# A nanobody against CEACAM7, variant by variant

An isoleucine in a target loop sits where the nanobody's framework and third binding loop (CDR3) come together. The target is the Ig-like C2-type domain of the human cell adhesion molecule CEACAM7. All structures and outcomes here are computed predictions, and none is a laboratory measurement.

Target sequence: PKPSITSNNFNPVENKDIVVLTCQPETQNTTYLWWVNNQSLLVSPRLLLSTDNRTLVLLSATKNDIGPYECEIQNPVGASRSDPVTLN

Starting nanobody: QVQLVESGGGSVQAGGSLRLSCAASGSTSSILLMGWFRQAPGKEREGVAALFWDDGRTYYADSVKGRFTVSLDNAKNTVYLQMNSLKPEDTALYYCAAVLEERTYRGVSTYNVYWGQGTQVTVSA

Numbering runs sequentially along each chain, without an antibody scheme. That isoleucine is target Ile18. Every substitution is in the binder, and each variant is built on and compared with the best so far, called the working design.

## 1. What does leucine in place of Gly107 do?

Result: Predicted affinity increases, and Leu107 is carried forward. The glycine in CDR3 only grazes target Gln24. Leucine rests against target Glu26, and their backbones form a hydrogen bond. Exchanging a flexible residue for one that can pack may steady this loop.

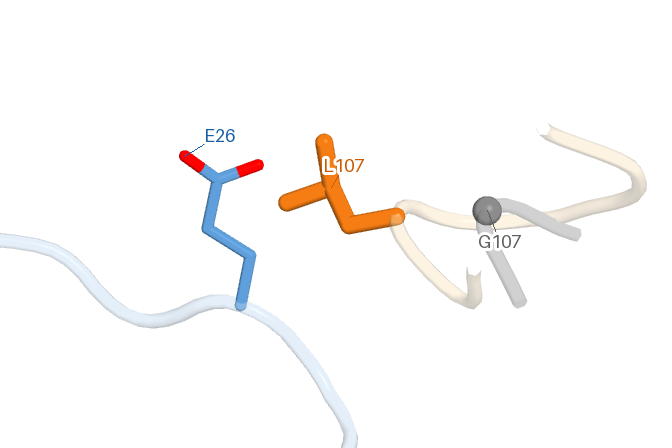
Leucine (orange) in place of Gly107 (gray), with target Glu26 (blue). Each close-up shows one of several predicted models, with close polar atoms joined by dashes; only those that persist from model to model count as bonds in the text.

## 2. What about glycine in place of Ala50, tyrosine in place of Asp54 and glutamate in place of Leu107?

Result: The set is predicted to be severely damaging and is discarded. The complex cannot be modelled reliably. Previously, Ala50 brushes target Leu48 and Leu59, Asp54 hydrogen-bonds to target Thr51, and Leu107 lies against target Glu26. Glutamate might repel Glu26, but its effect is not isolated.

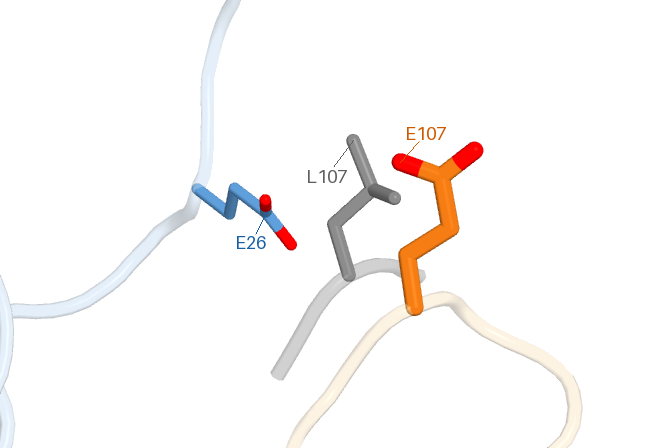
Glutamate in place of Leu107, with target Glu26.

## 3. How does isoleucine in place of Val113 fare?

Result: It is predicted to be tolerated, without clear gain, so valine stays. Either CDR3 side chain leans on target Ile18, suggesting that the extra carbon adds little. Elsewhere, binder Arg57 loses its hydrogen bond to target Thr51.

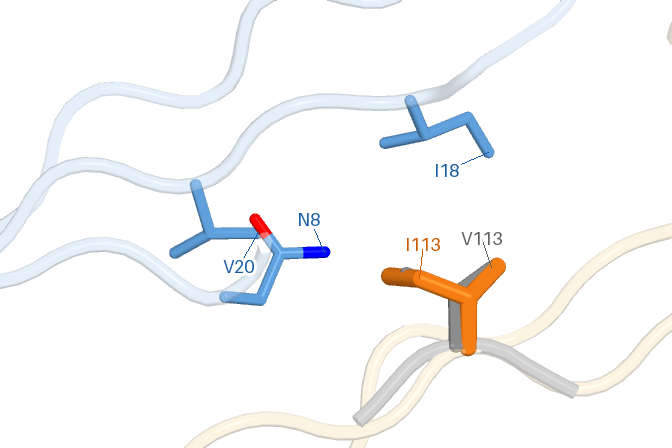
Isoleucine in place of Val113, with target Asn8, Ile18 and Val20.

## 4. What follows from alanine in place of Arg57 and glycine in place of Leu107?

Result: The variant underperforms in silico and is dropped. Its placement is uncertain. Alanine cannot reproduce the hydrogen bonds from Arg57, in CDR2, to target Thr51 and the Leu49 backbone. Glycine also undoes the first variant's substitution, which could account for some or all of the decline.

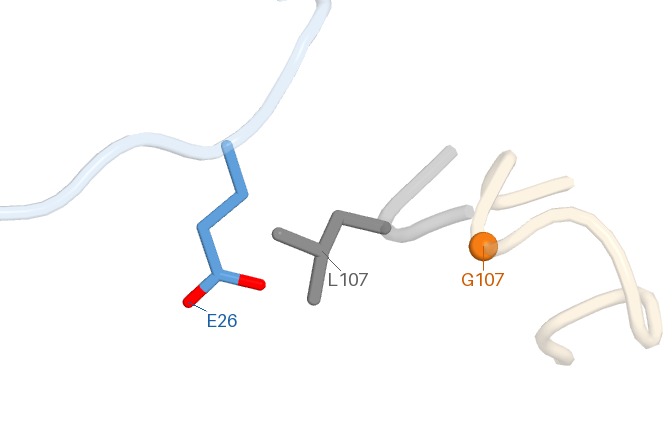
Glycine in place of Leu107, with target Glu26.

## 5. What about valine in place of Phe52, phenylalanine in place of Tyr59 and aspartate in place of Val108?

Result: Predicted affinity decreases sharply, and none is kept. In the working design, Phe52 covers target Leu48, Leu49 and Ser50, Tyr59 meets target Leu48, and Val108 meets target Gln24. Shrinking one hydrophobic side chain and charging another could both cost packing, but no dependable model shows this.

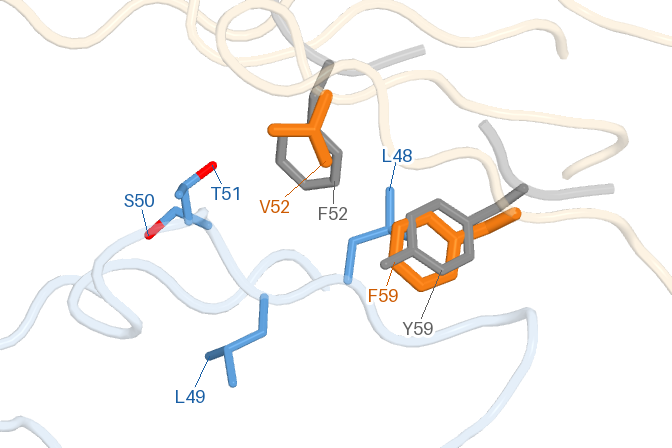
Phenylalanine in place of Tyr59 and valine in place of Phe52, with target Leu48, Leu49, Ser50 and Thr51.

## 6. How do tyrosine in place of Phe52, tyrosine in place of Asp54 and asparagine in place of Arg57 fare?

Result: This variant underperforms badly in silico and is set aside. All three CDR2 residues originally grip the target stretch from Leu48 to Thr51. With no trustworthy arrangement for the new side chains, the loss cannot be divided among them.

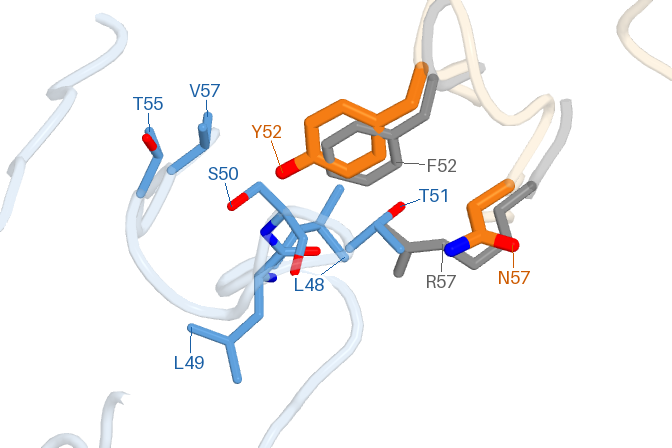
Tyrosine in place of Phe52 and asparagine in place of Arg57, with target Leu48 to Thr51, Thr55 and Val57.

## 7. What does tyrosine in place of Asp54 do alone?

Result: Predicted affinity decreases, so aspartate remains. Its compact carboxylate suits a hydrogen bond with target Thr51. A bulky ring probably cannot keep that geometry, although the new complex is too uncertain to tell.

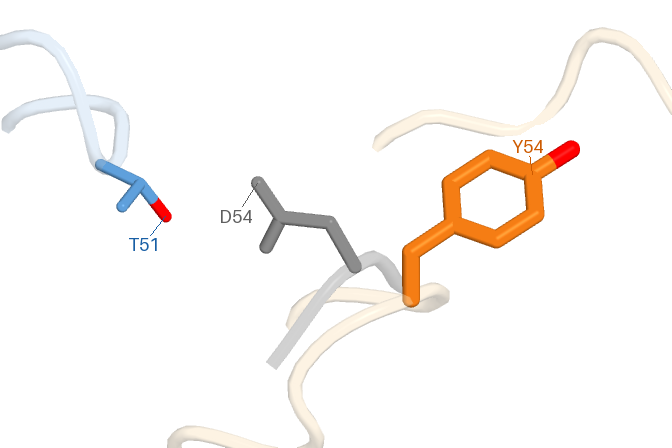
Tyrosine in place of Asp54, with target Thr51.

## 8. And tyrosine in place of Phe52 alone?

Result: The substitution is predicted to be highly damaging and is rejected. No reliable binding position emerges. Phenylalanine fits against target Leu48, Leu49 and Ser50, where an added hydroxyl may lack room or a polar partner. This change could suffice to explain the sixth variant.

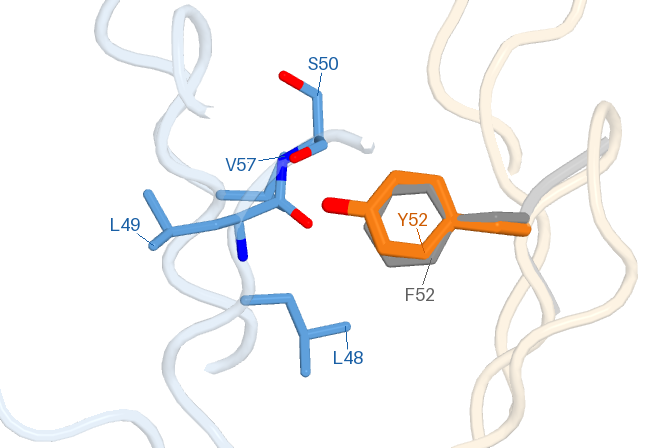
Tyrosine in place of Phe52, with target Leu48, Leu49, Ser50 and Val57.

## 9. What about proline in place of Leu33, leucine in place of Asp54 and lysine in place of Arg57?

Result: A large decrease in predicted affinity leaves the working design unchanged. Leu33, in CDR1, has only glancing contact with target Leu48 and Leu59, but proline might distort its backbone. Leucine cannot make Asp54's hydrogen bond to target Thr51, and lysine may not reproduce arginine's bonds. The uncertain model cannot separate these possibilities.

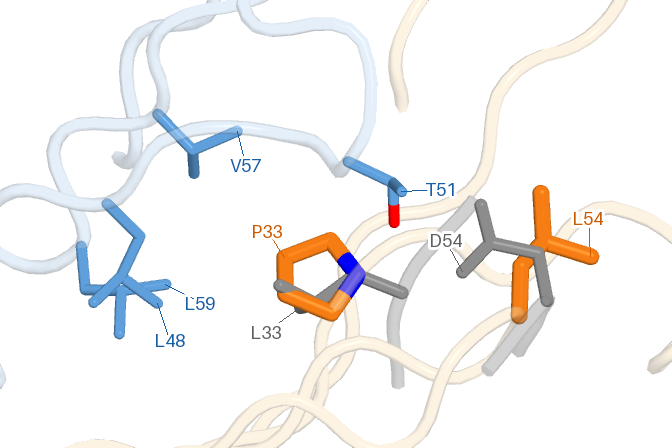
Proline in place of Leu33 and leucine in place of Asp54, with target Leu48, Thr51, Val57 and Leu59.

## 10. What follows from isoleucine in place of Val99 and histidine in place of Tyr111?

Result: The pair outperforms the working design in silico and is adopted. Val99 hardly reaches target Ile18 and Val20, whereas the longer isoleucine packs against both and against target Val57. His111 keeps the tyrosine's packing on target Val20 and Thr22, but leaves Thr55 and hydrogen-bonds to Thr22 instead. Either CDR3 change could supply the gain, which comes despite a lost salt bridge between binder Glu101 and target Arg54.

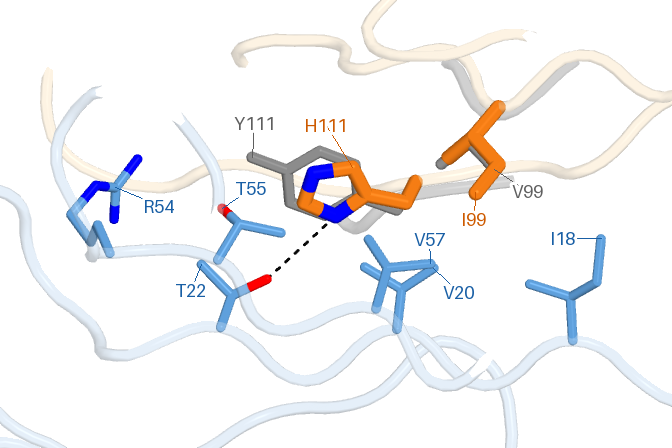
Histidine in place of Tyr111 and isoleucine in place of Val99, with target Ile18, Val20, Thr22, Arg54, Thr55 and Val57.

## 11. How do isoleucine in place of Leu33 and tyrosine in place of Arg57 fare?

Result: Together they are predicted to be very damaging, and neither is retained. Ile33 gains packing on target Val57, binder Tyr59 reaches target Pro45, and the Glu101 salt bridge returns. However, Tyr57 finds no stable partner, and both Arg57's hydrogen bonds and Asp54's bond to target Thr51 disappear. A disturbed CDR2 may outweigh the gains.

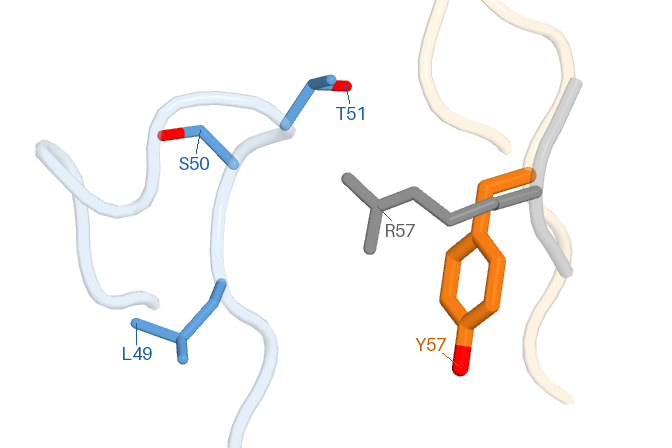
Tyrosine in place of Arg57, with target Leu49, Ser50 and Thr51.

## 12. What does tyrosine in place of Val108 do?

Result: It underperforms in silico, so valine stays. The ring gives up valine's packing on target Gln24 and only skims target Thr6 and Ser7. CDR1 gains some packing, but binder Leu107 loses target Glu26 and Ser109 loses its backbone bond to Gln24. In this setting, the bulk seems to dislodge CDR3.

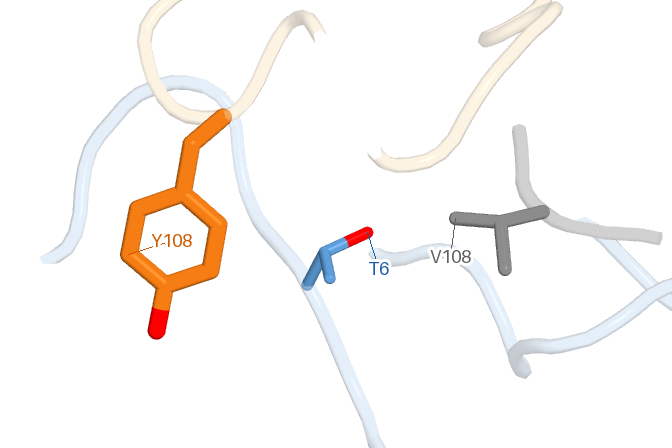
Tyrosine in place of Val108, with target Thr6 and the old binder superimposed on the new pose.

## 13. What about threonine in place of Phe52, isoleucine in place of Leu107 and aspartate in place of Ser109?

Result: Predicted affinity decreases steeply, and the set is abandoned. Of phenylalanine's partners, Thr52 keeps only target Ser50, while Ile107 loses hold of target Glu26. Asp109 forms a salt bridge with target Arg54, replacing serine's hydrogen bonds to Arg54 and Gln24. The new charge pair apparently cannot offset the combined losses.

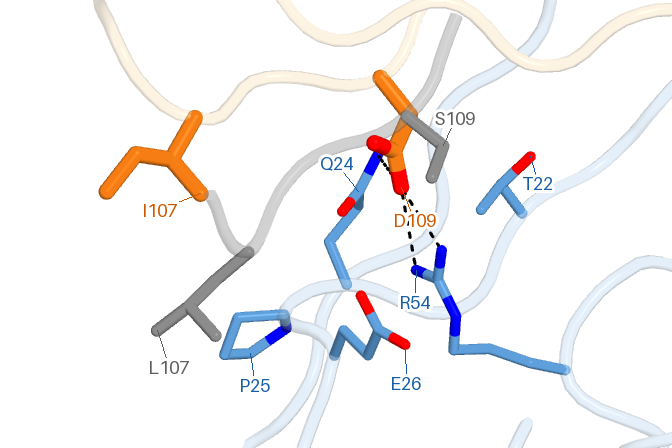
Aspartate in place of Ser109 and isoleucine in place of Leu107, with target Thr22, Gln24, Pro25, Glu26 and Arg54.

## 14. How does phenylalanine in place of Leu32 fare?

Result: The substitution is predicted to be advantageous and joins the working design. Leucine in CDR1 sits at the edge of contact with target Ser50, Thr55 and Val57. The broader ring settles onto Ser50 and Thr55, probably filling space that leucine leaves open.

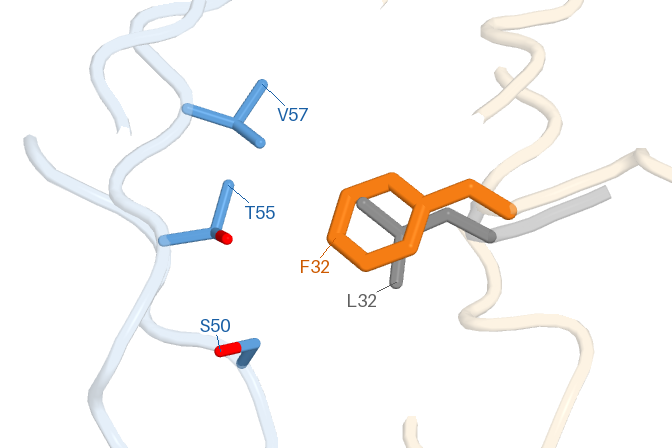
Phenylalanine in place of Leu32, with target Ser50, Thr55 and Val57.

## 15. What does threonine in place of Ser109 do?

Result: Predicted affinity decreases, and serine is kept. Threonine holds neither of serine's hydrogen bonds, to target Gln24 and Arg54. Binder Arg106 takes over target Glu26 as Leu107 shifts to Gln24, and Ile99 loses target Val57. The extra methyl group appears to push the loop out of register.

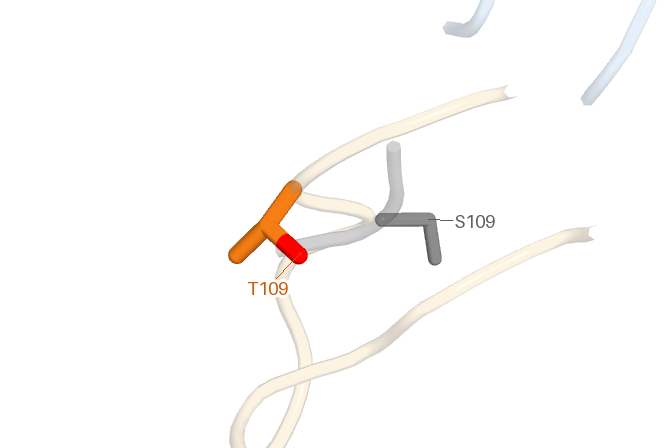
Threonine in place of Ser109, with the old binder superimposed on the new pose and no target residue near enough to draw.

## 16. What follows from proline in place of Arg57, isoleucine in place of Arg106 and tyrosine in place of Val108?

Result: The variant outperforms the working design in silico, and all three are kept. Tyr108 now packs against target Gln24 and Pro25, which valine by this stage only brushes. Ile106 lightly touches Pro25, where arginine has no lasting contact. Pro57 gives up the bond to the target Leu49 backbone, and binder Asp55 loses target Thr51, but Leu33 and Phe52 gain target Val57. No single substitution can be credited, though the contrast with the twelfth variant suggests that tyrosine's fit depends on its surroundings.

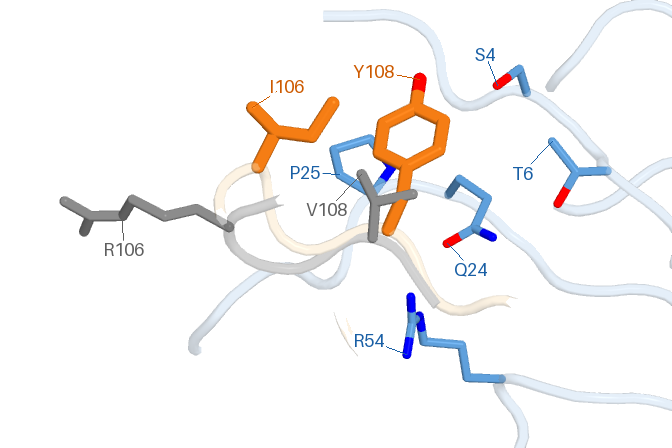
Tyrosine in place of Val108 and isoleucine in place of Arg106, with target Ser4, Thr6, Gln24, Pro25 and Arg54.

## What the target asks of a binder

The last variant is the best overall and far outperforms the starting nanobody in silico, with a confidently modelled interface. It carries Phe32, Pro57, Ile99, Ile106, Leu107, Tyr108 and His111.

Final nanobody: QVQLVESGGGSVQAGGSLRLSCAASGSTSSIFLMGWFRQAPGKEREGVAALFWDDGPTYYADSVKGRFTVSLDNAKNTVYLQMNSLKPEDTALYYCAAILEERTYILYSTHNVYWGQGTQVTVSA

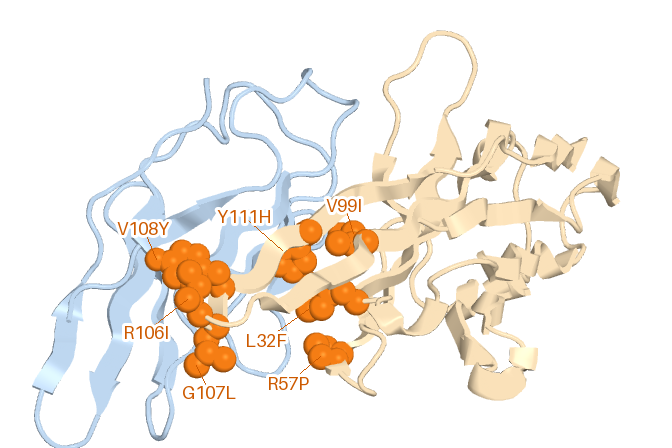
The final complex, with the target pale blue, the binder pale orange and the changed side chains as orange spheres.

The predictions favor hydrophobic cover across the target's face: Phe52 on Leu48 to Ser50, Phe32 on Ser50 and Thr55, and Ile99 on Val20 and Val57. Target Ile18 is enclosed by Phe37, Val113 and Trp115, while binder Glu44 and Arg45 hydrogen-bond to target Asn15 and Lys16. Of these last five binder positions, only 113 is varied.

The favored polar contacts come from compact side chains: Asp54 to target Thr51, Ser109 to target Arg54, and His111 to target Thr22. In CDR3, Leu107 and Ser109 anchor the backbone to target Glu26 and Gln24, and Arg103 pairs with Glu26.

The predictions argue against tyrosine at binder positions 52 and 54, threonine at 109 and, less directly, small residues at 52. Proline at 57 and tyrosine at 108 are supported only in the final combination. Added bulk is favored where it fills a gap and leaves the CDR3 backbone bonds intact.